The starting design was an 84-residue helical minibinder against bS20, a protein of the small ribosomal subunit, here from Planctomycetota. It sat with its first two helices laid against the helices of the target. Every structure here was a prediction, and each verdict on binding was computed from those structures rather than measured.

Target sequence: MAHSLSANKRIRQNAKRRLRNRLQKKNVKLHIRKVEELLVKKDATAAATAIRDAQRTLDRMGVKKALHPNTVARRKSRMARRLNAVMKAASAG

Starting design: SSSKKALKMFKEVLLEVLEDFRDMDDEEILAMALAIKAGAAKLYKLTGDEEFLEPAEEAVEAMTEPDEDPDEAVRKLREKFMSN

Predicted complex (target, then binder):
């Protein structure tokens, strides 16, 4: 019986995840394709701008009155710090 | 040399996100996926090393297309990323 409560929660979470994955997959692929197209054109400035625009679009989609914006912001900040450390290592040579 | 170190650090960041992504909602997953692809593109521009691109694509695919066994997918990526 304890497994029934966990199983029901997992079933509801799985259904939400499948629906959301279809939507997010389409949106993510569109943004990734745009960045890849600009890289193929060898326009580093336009690619950097397109990445920035995609991040703004994502912020508007994700920050539209989210119930827990501090958690999202904290993870985003942590990711940015870690990626900056990678960039620094790549540049330090 | 520095590119190899940066690639290893980048893979470690990807693995950490992959361990946490099932606790994220859809907006967070999209935010992390886009940040990963943006980071890979910038690292490619800085280094000229295409080896940053495939790990990022694999991590994003695992996060945005979790199939029947997402734990197995992450385990396979961890194994691949840690093989030197």
């Amino acid at each position: 019986m304890a497994h029934s409560l966990s199983a029901n929660k997992r079933i509801r979470q799985n259904a939400k995840r499948r629906l959301r994955n279809r939507l997010q997959k389409k949106n993510v692929k569109l943004h990734i394709r745009k960045v890849e197209e600009l890289l193929v054109k060898k326009d580093a400035t336009a690619a950097a701008t397109a990445i920035r625009d995609a991040q703004r679009t994502l912020d508007r989609m994700g920050v539209k009155k989210a119930l827990h914006p501090n958690t999202v912001a904290r993870r985003k900040s942590r990711m940015a710090r870690r990626l900056n450390a990678v960039m620094k290592a790549a540049s330090a040579g | 040399s520095s590119s190899k170190k940066a690639l290893k650090m980048f893979k470690e960041v990807l693995l950490e996100v992959l361990e946490d992504f099932r606790d994220m909602d859809d907006e967070e997953i999209l935010a992390m996926a886009l940040a990963i692809k943006a980071g890979a593109a910038k690292l490619y521009k800085l280094t000229g090393d295409e080896e940053f691109l495939e790990p990022a694509e694999e991590a994003v695919e695992a996060m945005t297309e979790p199939d029947e066994d997402p734990d197995e997918a992450v385990r396979k990526l961890r194994e691949k990323f840690m093989s030197n």

On binder helix 1, A6, M9, F10, V13 and V17 covered the target's largely nonpolar surface from M79 to A90, and E16 formed a salt bridge with target R82. Binder helix 2 ran from target R75, paired with its E28, to target L39 and M87. This design was the first baseline, the best so far, on which substitutions were made and against which they were judged.

The predicted outcome of E28D with A35V, both in helix 2, was a loss of binding. Binder E28 had rested against target V72 and formed a salt bridge with R75, while A35 only grazed target M79 and L83. The variant could not be placed reliably. Aspartate keeps the charge but shortens the reach, and valine adds a branch near the backbone, so either could have spoiled the fit.

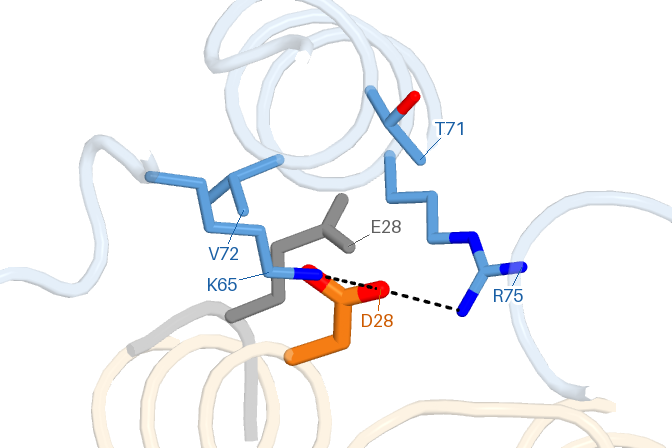
E28D beside target K65, T71, V72 and R75, with the old side chain gray, the new one orange and target residues blue. These views use one predicted model apiece and draw its polar contacts as dashes; the discussion ignores those that don't recur across predictions.

As for S2P in helix 1 with K42M in helix 2, the design was predicted to bind more tightly. Binder P2 settled against target G93, which serine had only brushed. M42 kept lysine's contact with target M87, plausibly a better match without the charge. The pose also shifted: binder D25 reached target K64, K65 and the backbone of A66, while binder L30 and A31 lost contacts. Neither substitution could be credited alone, and both entered the baseline.

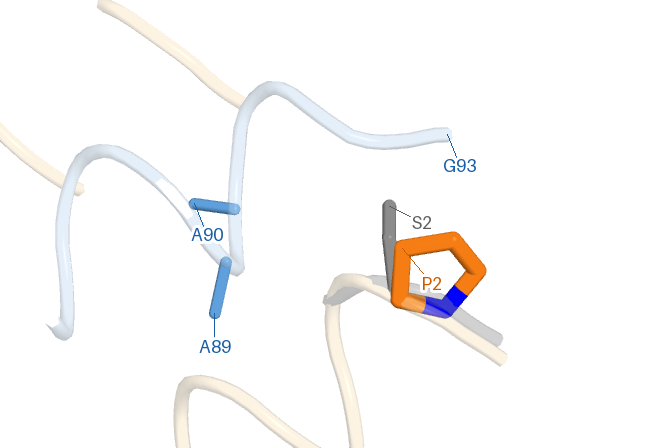
S2P near target A89, A90 and G93, with the old binder laid onto the new pose.

At a glance, F10N, V17G, L46I and M63K together seemed to hurt predicted binding badly. Binder F10 and V17 in helix 1 had covered target L83 and M79, L46 in helix 2 had met target M87, and M63 in helix 3 had skimmed target K25. No dependable complex emerged. Asparagine and glycine remove much of helix 1's nonpolar face, a likely but unisolated cause.

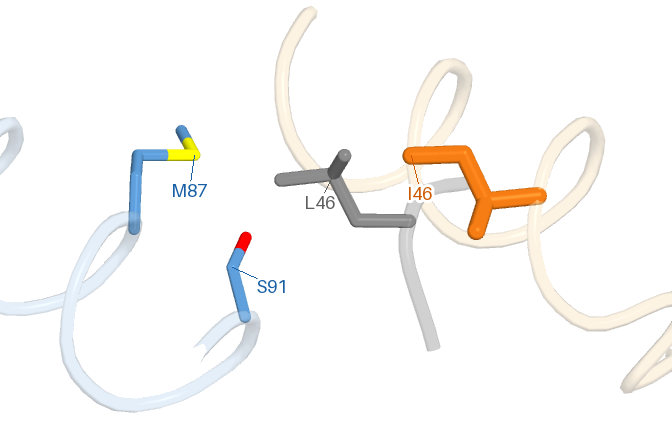
L46I near target M87 and S91, with the variant laid onto the earlier pose.

Next came M9F, E16Q, I29R and E61T, and the result was a looser predicted binder than the baseline. Binder M9 had lain across target A85, V86 and A89, and I29 had been near target K25 and V28. Binder E16 had paired with target R78 and R82, and E61 with target K29. The new pose was uncertain, but removing acids and adding arginine would be expected to suit such a basic target poorly.

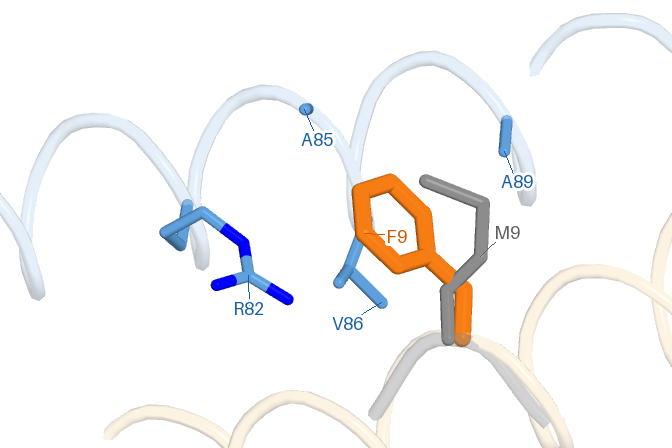
M9F near target R82, A85, V86 and A89, with the variant laid onto the earlier pose.

L34F, in helix 2, was expected to weaken binding. The binder's leucine had nestled among target I32, V35 and I51, and with phenylalanine the model found no trustworthy arrangement. Both residues are hydrophobic, so shape was the likelier problem: a broad, rigid ring may not fit where a branched chain did.

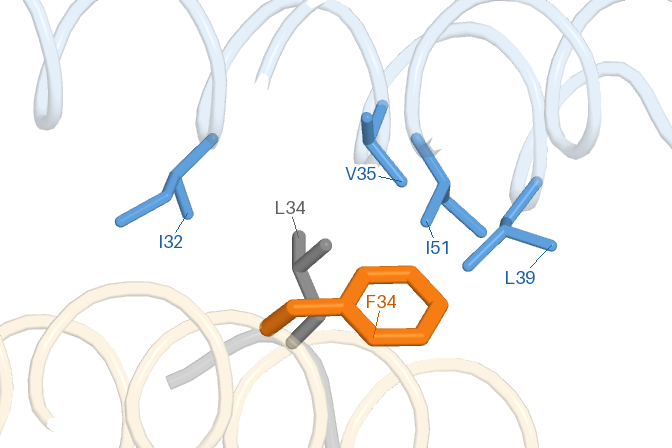
L34F among target I32, V35, L39 and I51.

With F10V and D23E, both in helix 1, the binder was likely far looser than the baseline, by computation. Binder D23 had been only marginally in touch with target R75, and glutamate preserves its charge. Losing F10's ring against target L83 therefore seemed the more probable cause, although there was no reliable pose to check.

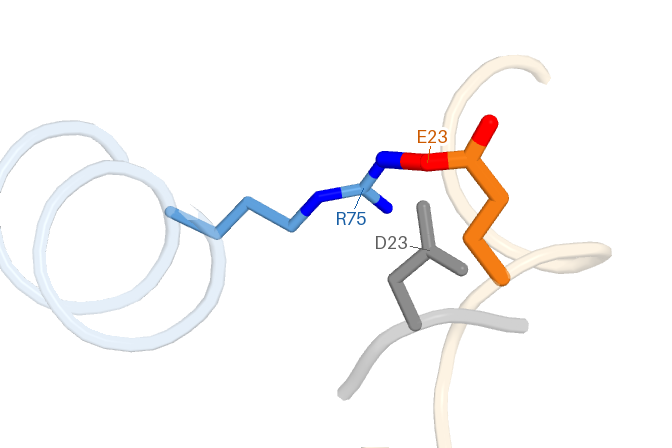
D23E beside target R75.

For D25L with L34M, the modelled effect on engagement was a loss. In the binder's loop, L25 touched target L67 but gave up aspartate's contacts with target K64 and K65 and its hydrogen bond to the A66 backbone. In helix 2, M34 kept target V35 but traded I32 and I51 for H31 and A54. Either change could have been responsible, though neither replacement of L34 had appeared in an improved design.

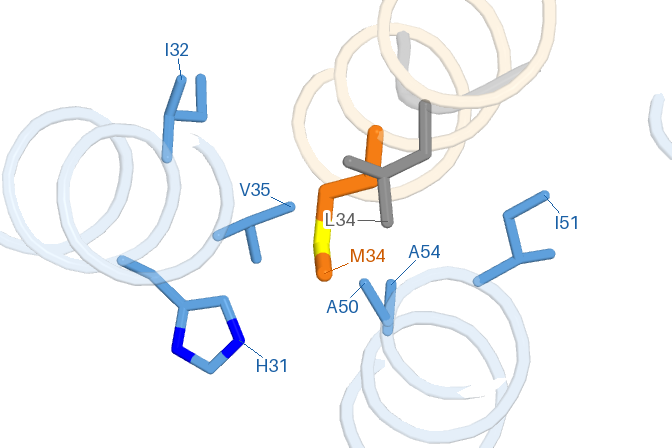
L34M among target H31, I32, V35, A50, I51 and A54.

Turning to I36L in helix 2, predicted binding was about the same as the baseline's. Leucine made only glancing contact with target M79, where isoleucine had fitted closely, and binder D25 left target K64 and K65. Those contacts apparently mattered little. The baseline kept isoleucine.

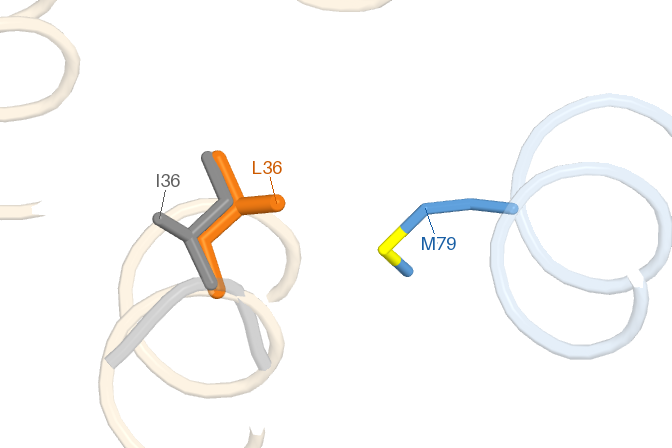
I36L beside target M79.

The combination F10P, D20N, E27L and T47I looked very damaging to predicted binding. Binder D20 and T47 had lightly touched target R75 and A90. Binder E27 had rested on target Q55, close to the like charge of D59, but any benefit of neutralizing it was hidden, as no credible complex formed. Proline at binder position 10 both removes the ring from target L83 and tends to break a helix, making it the leading suspect.

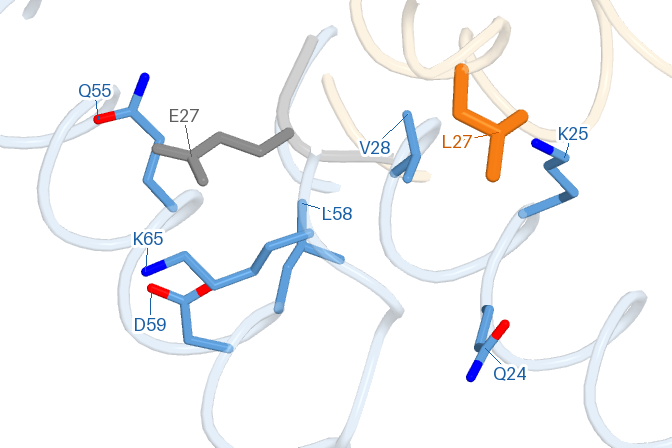
E27L near target Q55, L58, D59 and K65, with the variant laid onto the earlier pose.

E12M, in helix 1, was evaluated next and gave a looser binder in the model. Both side chains merely grazed target R82. Elsewhere, binder D26 lost a salt bridge with target K25 and D25 left the target's lysines, while E16, E27 and L30 gained contacts. The local contacts did not explain the result, though losing negative charge near an arginine might have contributed.

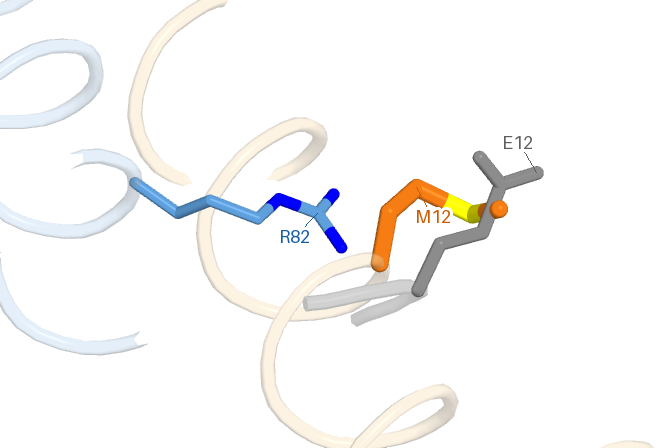
E12M beside target R82.

A35F, in helix 2, was expected to lower affinity. The ring retained alanine's contact with target M79 and added A80, but binder D25 lost its hold on the target, including the backbone hydrogen bond. Together with the earlier design containing valine here, this suggested little room for a larger side chain.

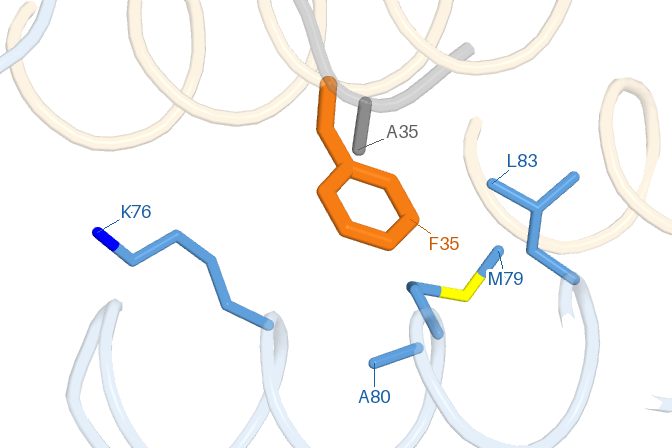
A35F near target K76, M79, A80 and L83.

For E16K, D25W, I36E and G39F, the computed verdict was a much looser binder. Binder K16 put positive charge where glutamate had paired with target R78 and R82, and W25 replaced the loop's acid beside target K64 and K65. Binder E36 brought charge to a site facing target M79, and F39 added bulk near target M87. Any of these could have hurt, and the pose was too uncertain to separate them.

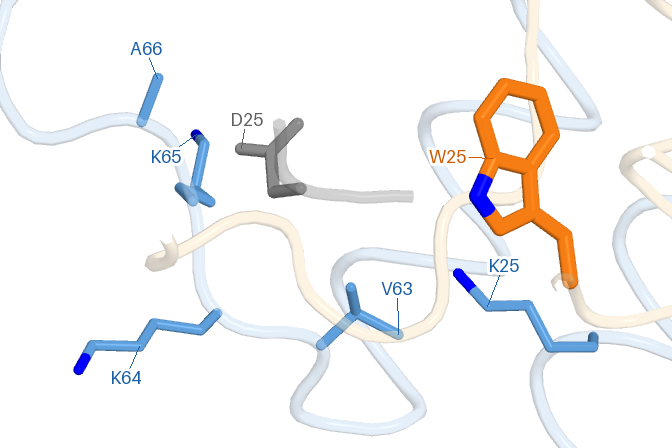
D25W near target K25, V63, K64, K65 and A66, with the variant laid onto the earlier pose.

The predicted outcome of L43S, in helix 2, was essentially no change. Serine scarcely reached target V86 and M87, which leucine had covered. Binder F10 picked up target V86, perhaps compensating, and binder P2 reached target A92. The baseline kept leucine.

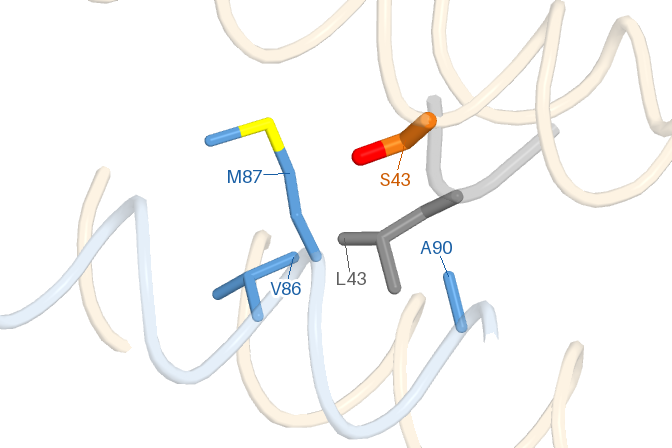
L43S near target V86, M87 and A90.

Regarding F21L, A31E, E57L and A62I, the design was modelled to bind more tightly. In helix 2, E31 formed a salt bridge with target K76, which alanine had hardly reached. In helix 3, L57 met target E36 and L39, where glutamate had made no lasting contact. Binder positions 21 and 62 made no steady contact before or after. The new charge pair and nonpolar contact plausibly explained the gain, which came although binder D25 lost its contacts. All four substitutions joined the baseline.

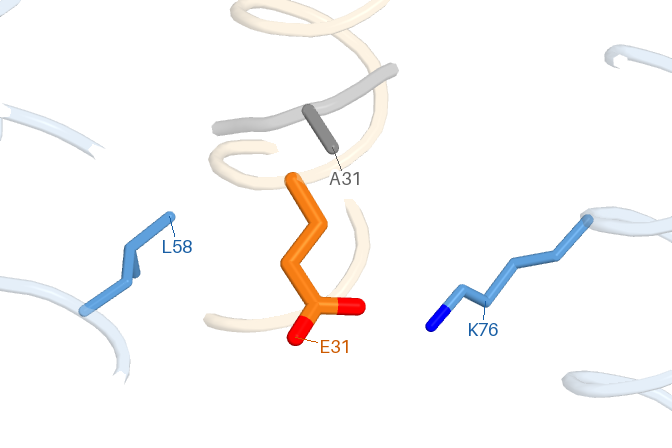
A31E beside target L58 and K76.

A41V, in helix 2, seemed to help predicted binding. Alanine had only approached target L39, A44 and I51, whereas valine sat against A44, A48 and I51, apparently filling a shallow nonpolar gap. The gain came despite binder E31 nearing the like charge of target D59. V41 was carried forward.

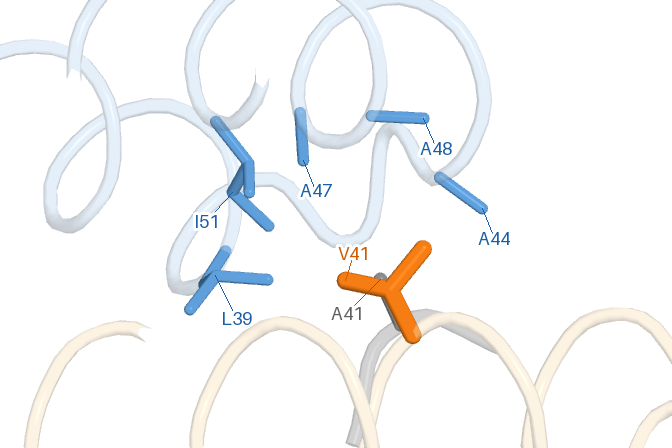
A41V among target L39, A44, A47, A48 and I51.

The next substitution was K37L, in helix 2, and it yielded a tighter predicted binder than the baseline. Lysine had formed a salt bridge with target E36 and touched L39, while leucine lay against target V35 and I51. Burying that hydrophobic patch appeared to be worth more than the charge pair. Binder E31 also no longer sat close to target D59. L37 was kept.

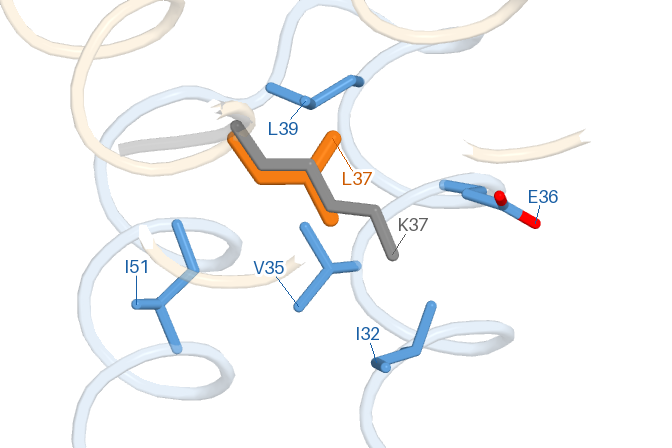
K37L among target I32, V35, E36, L39 and I51.

V41I with L57E was expected to weaken binding. Binder I41 kept target L39 and exchanged A44 for A47 and I51. The restored E57 in helix 3 largely lost leucine's contact with target E36 and L39, and binder E61 now lay near the like charge of target E36. Acid beside acid was a plausible cause, but isoleucine's extra bulk could not be excluded. Neither substitution was kept.

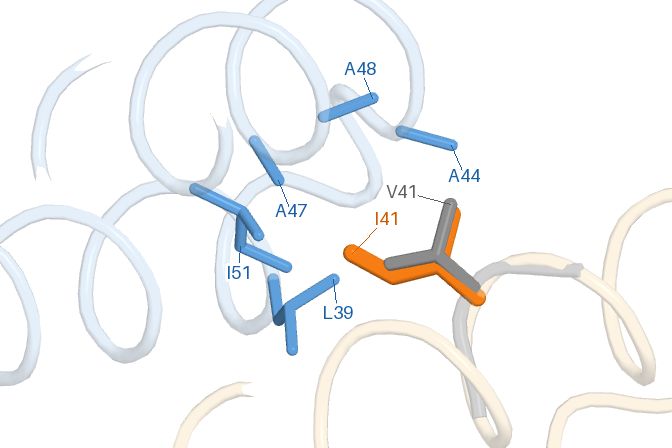
V41I among target L39, A44, A47, A48 and I51.

The best design overall carried S2P, F21L, A31E, K37L, A41V, K42M, E57L and A62I. It had a confidently modelled interface and was predicted to bind far better than the start.

Final design: SPSKKALKMFKEVLLEVLEDLRDMDDEEILEMALAILAGAVMLYKLTGDEEFLEPALEAVEIMTEPDEDPDEAVRKLREKFMSN

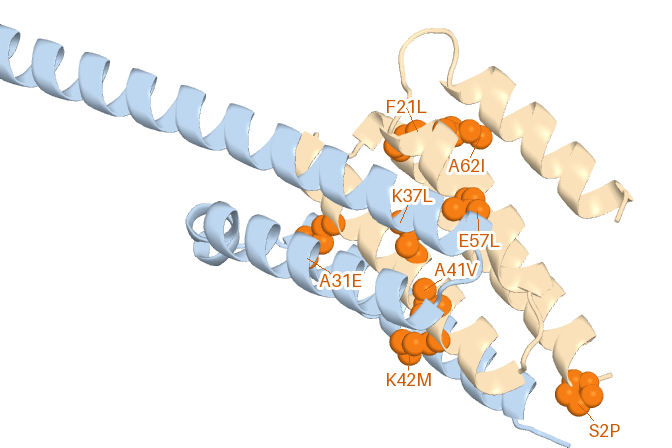
The final complex, with the target pale blue, the binder pale orange and side chains that differ from the start as orange spheres.

The predictions favored a binder that covered two nonpolar regions of the target. Against target V35, L39, A44 and I51, they favored medium aliphatic side chains, with binder L34, L37 and V41 supported by single substitutions and L57 by combinations only. Against the target surface from M79 to A90, the best design kept binder M9, F10, V13 and V17, with M42 and L46 on target M87. Every design that replaced F10 fared far worse in the models, although it was never changed alone. Binder positions 36 and 43 tolerated leucine and serine, respectively.

Around these regions, the favored design placed binder acids against target bases: E16 with R82, D20 and E28 with R75, and E31 with K76. The predictions argued against aromatic bulk at binder positions 34 and 35, lysine at 37 and methionine at 12. Less certainly, they disfavored removing helix 1's hydrophobic face, giving up the acid at binder position 16, and placing an acid at binder position 57 beside target E36.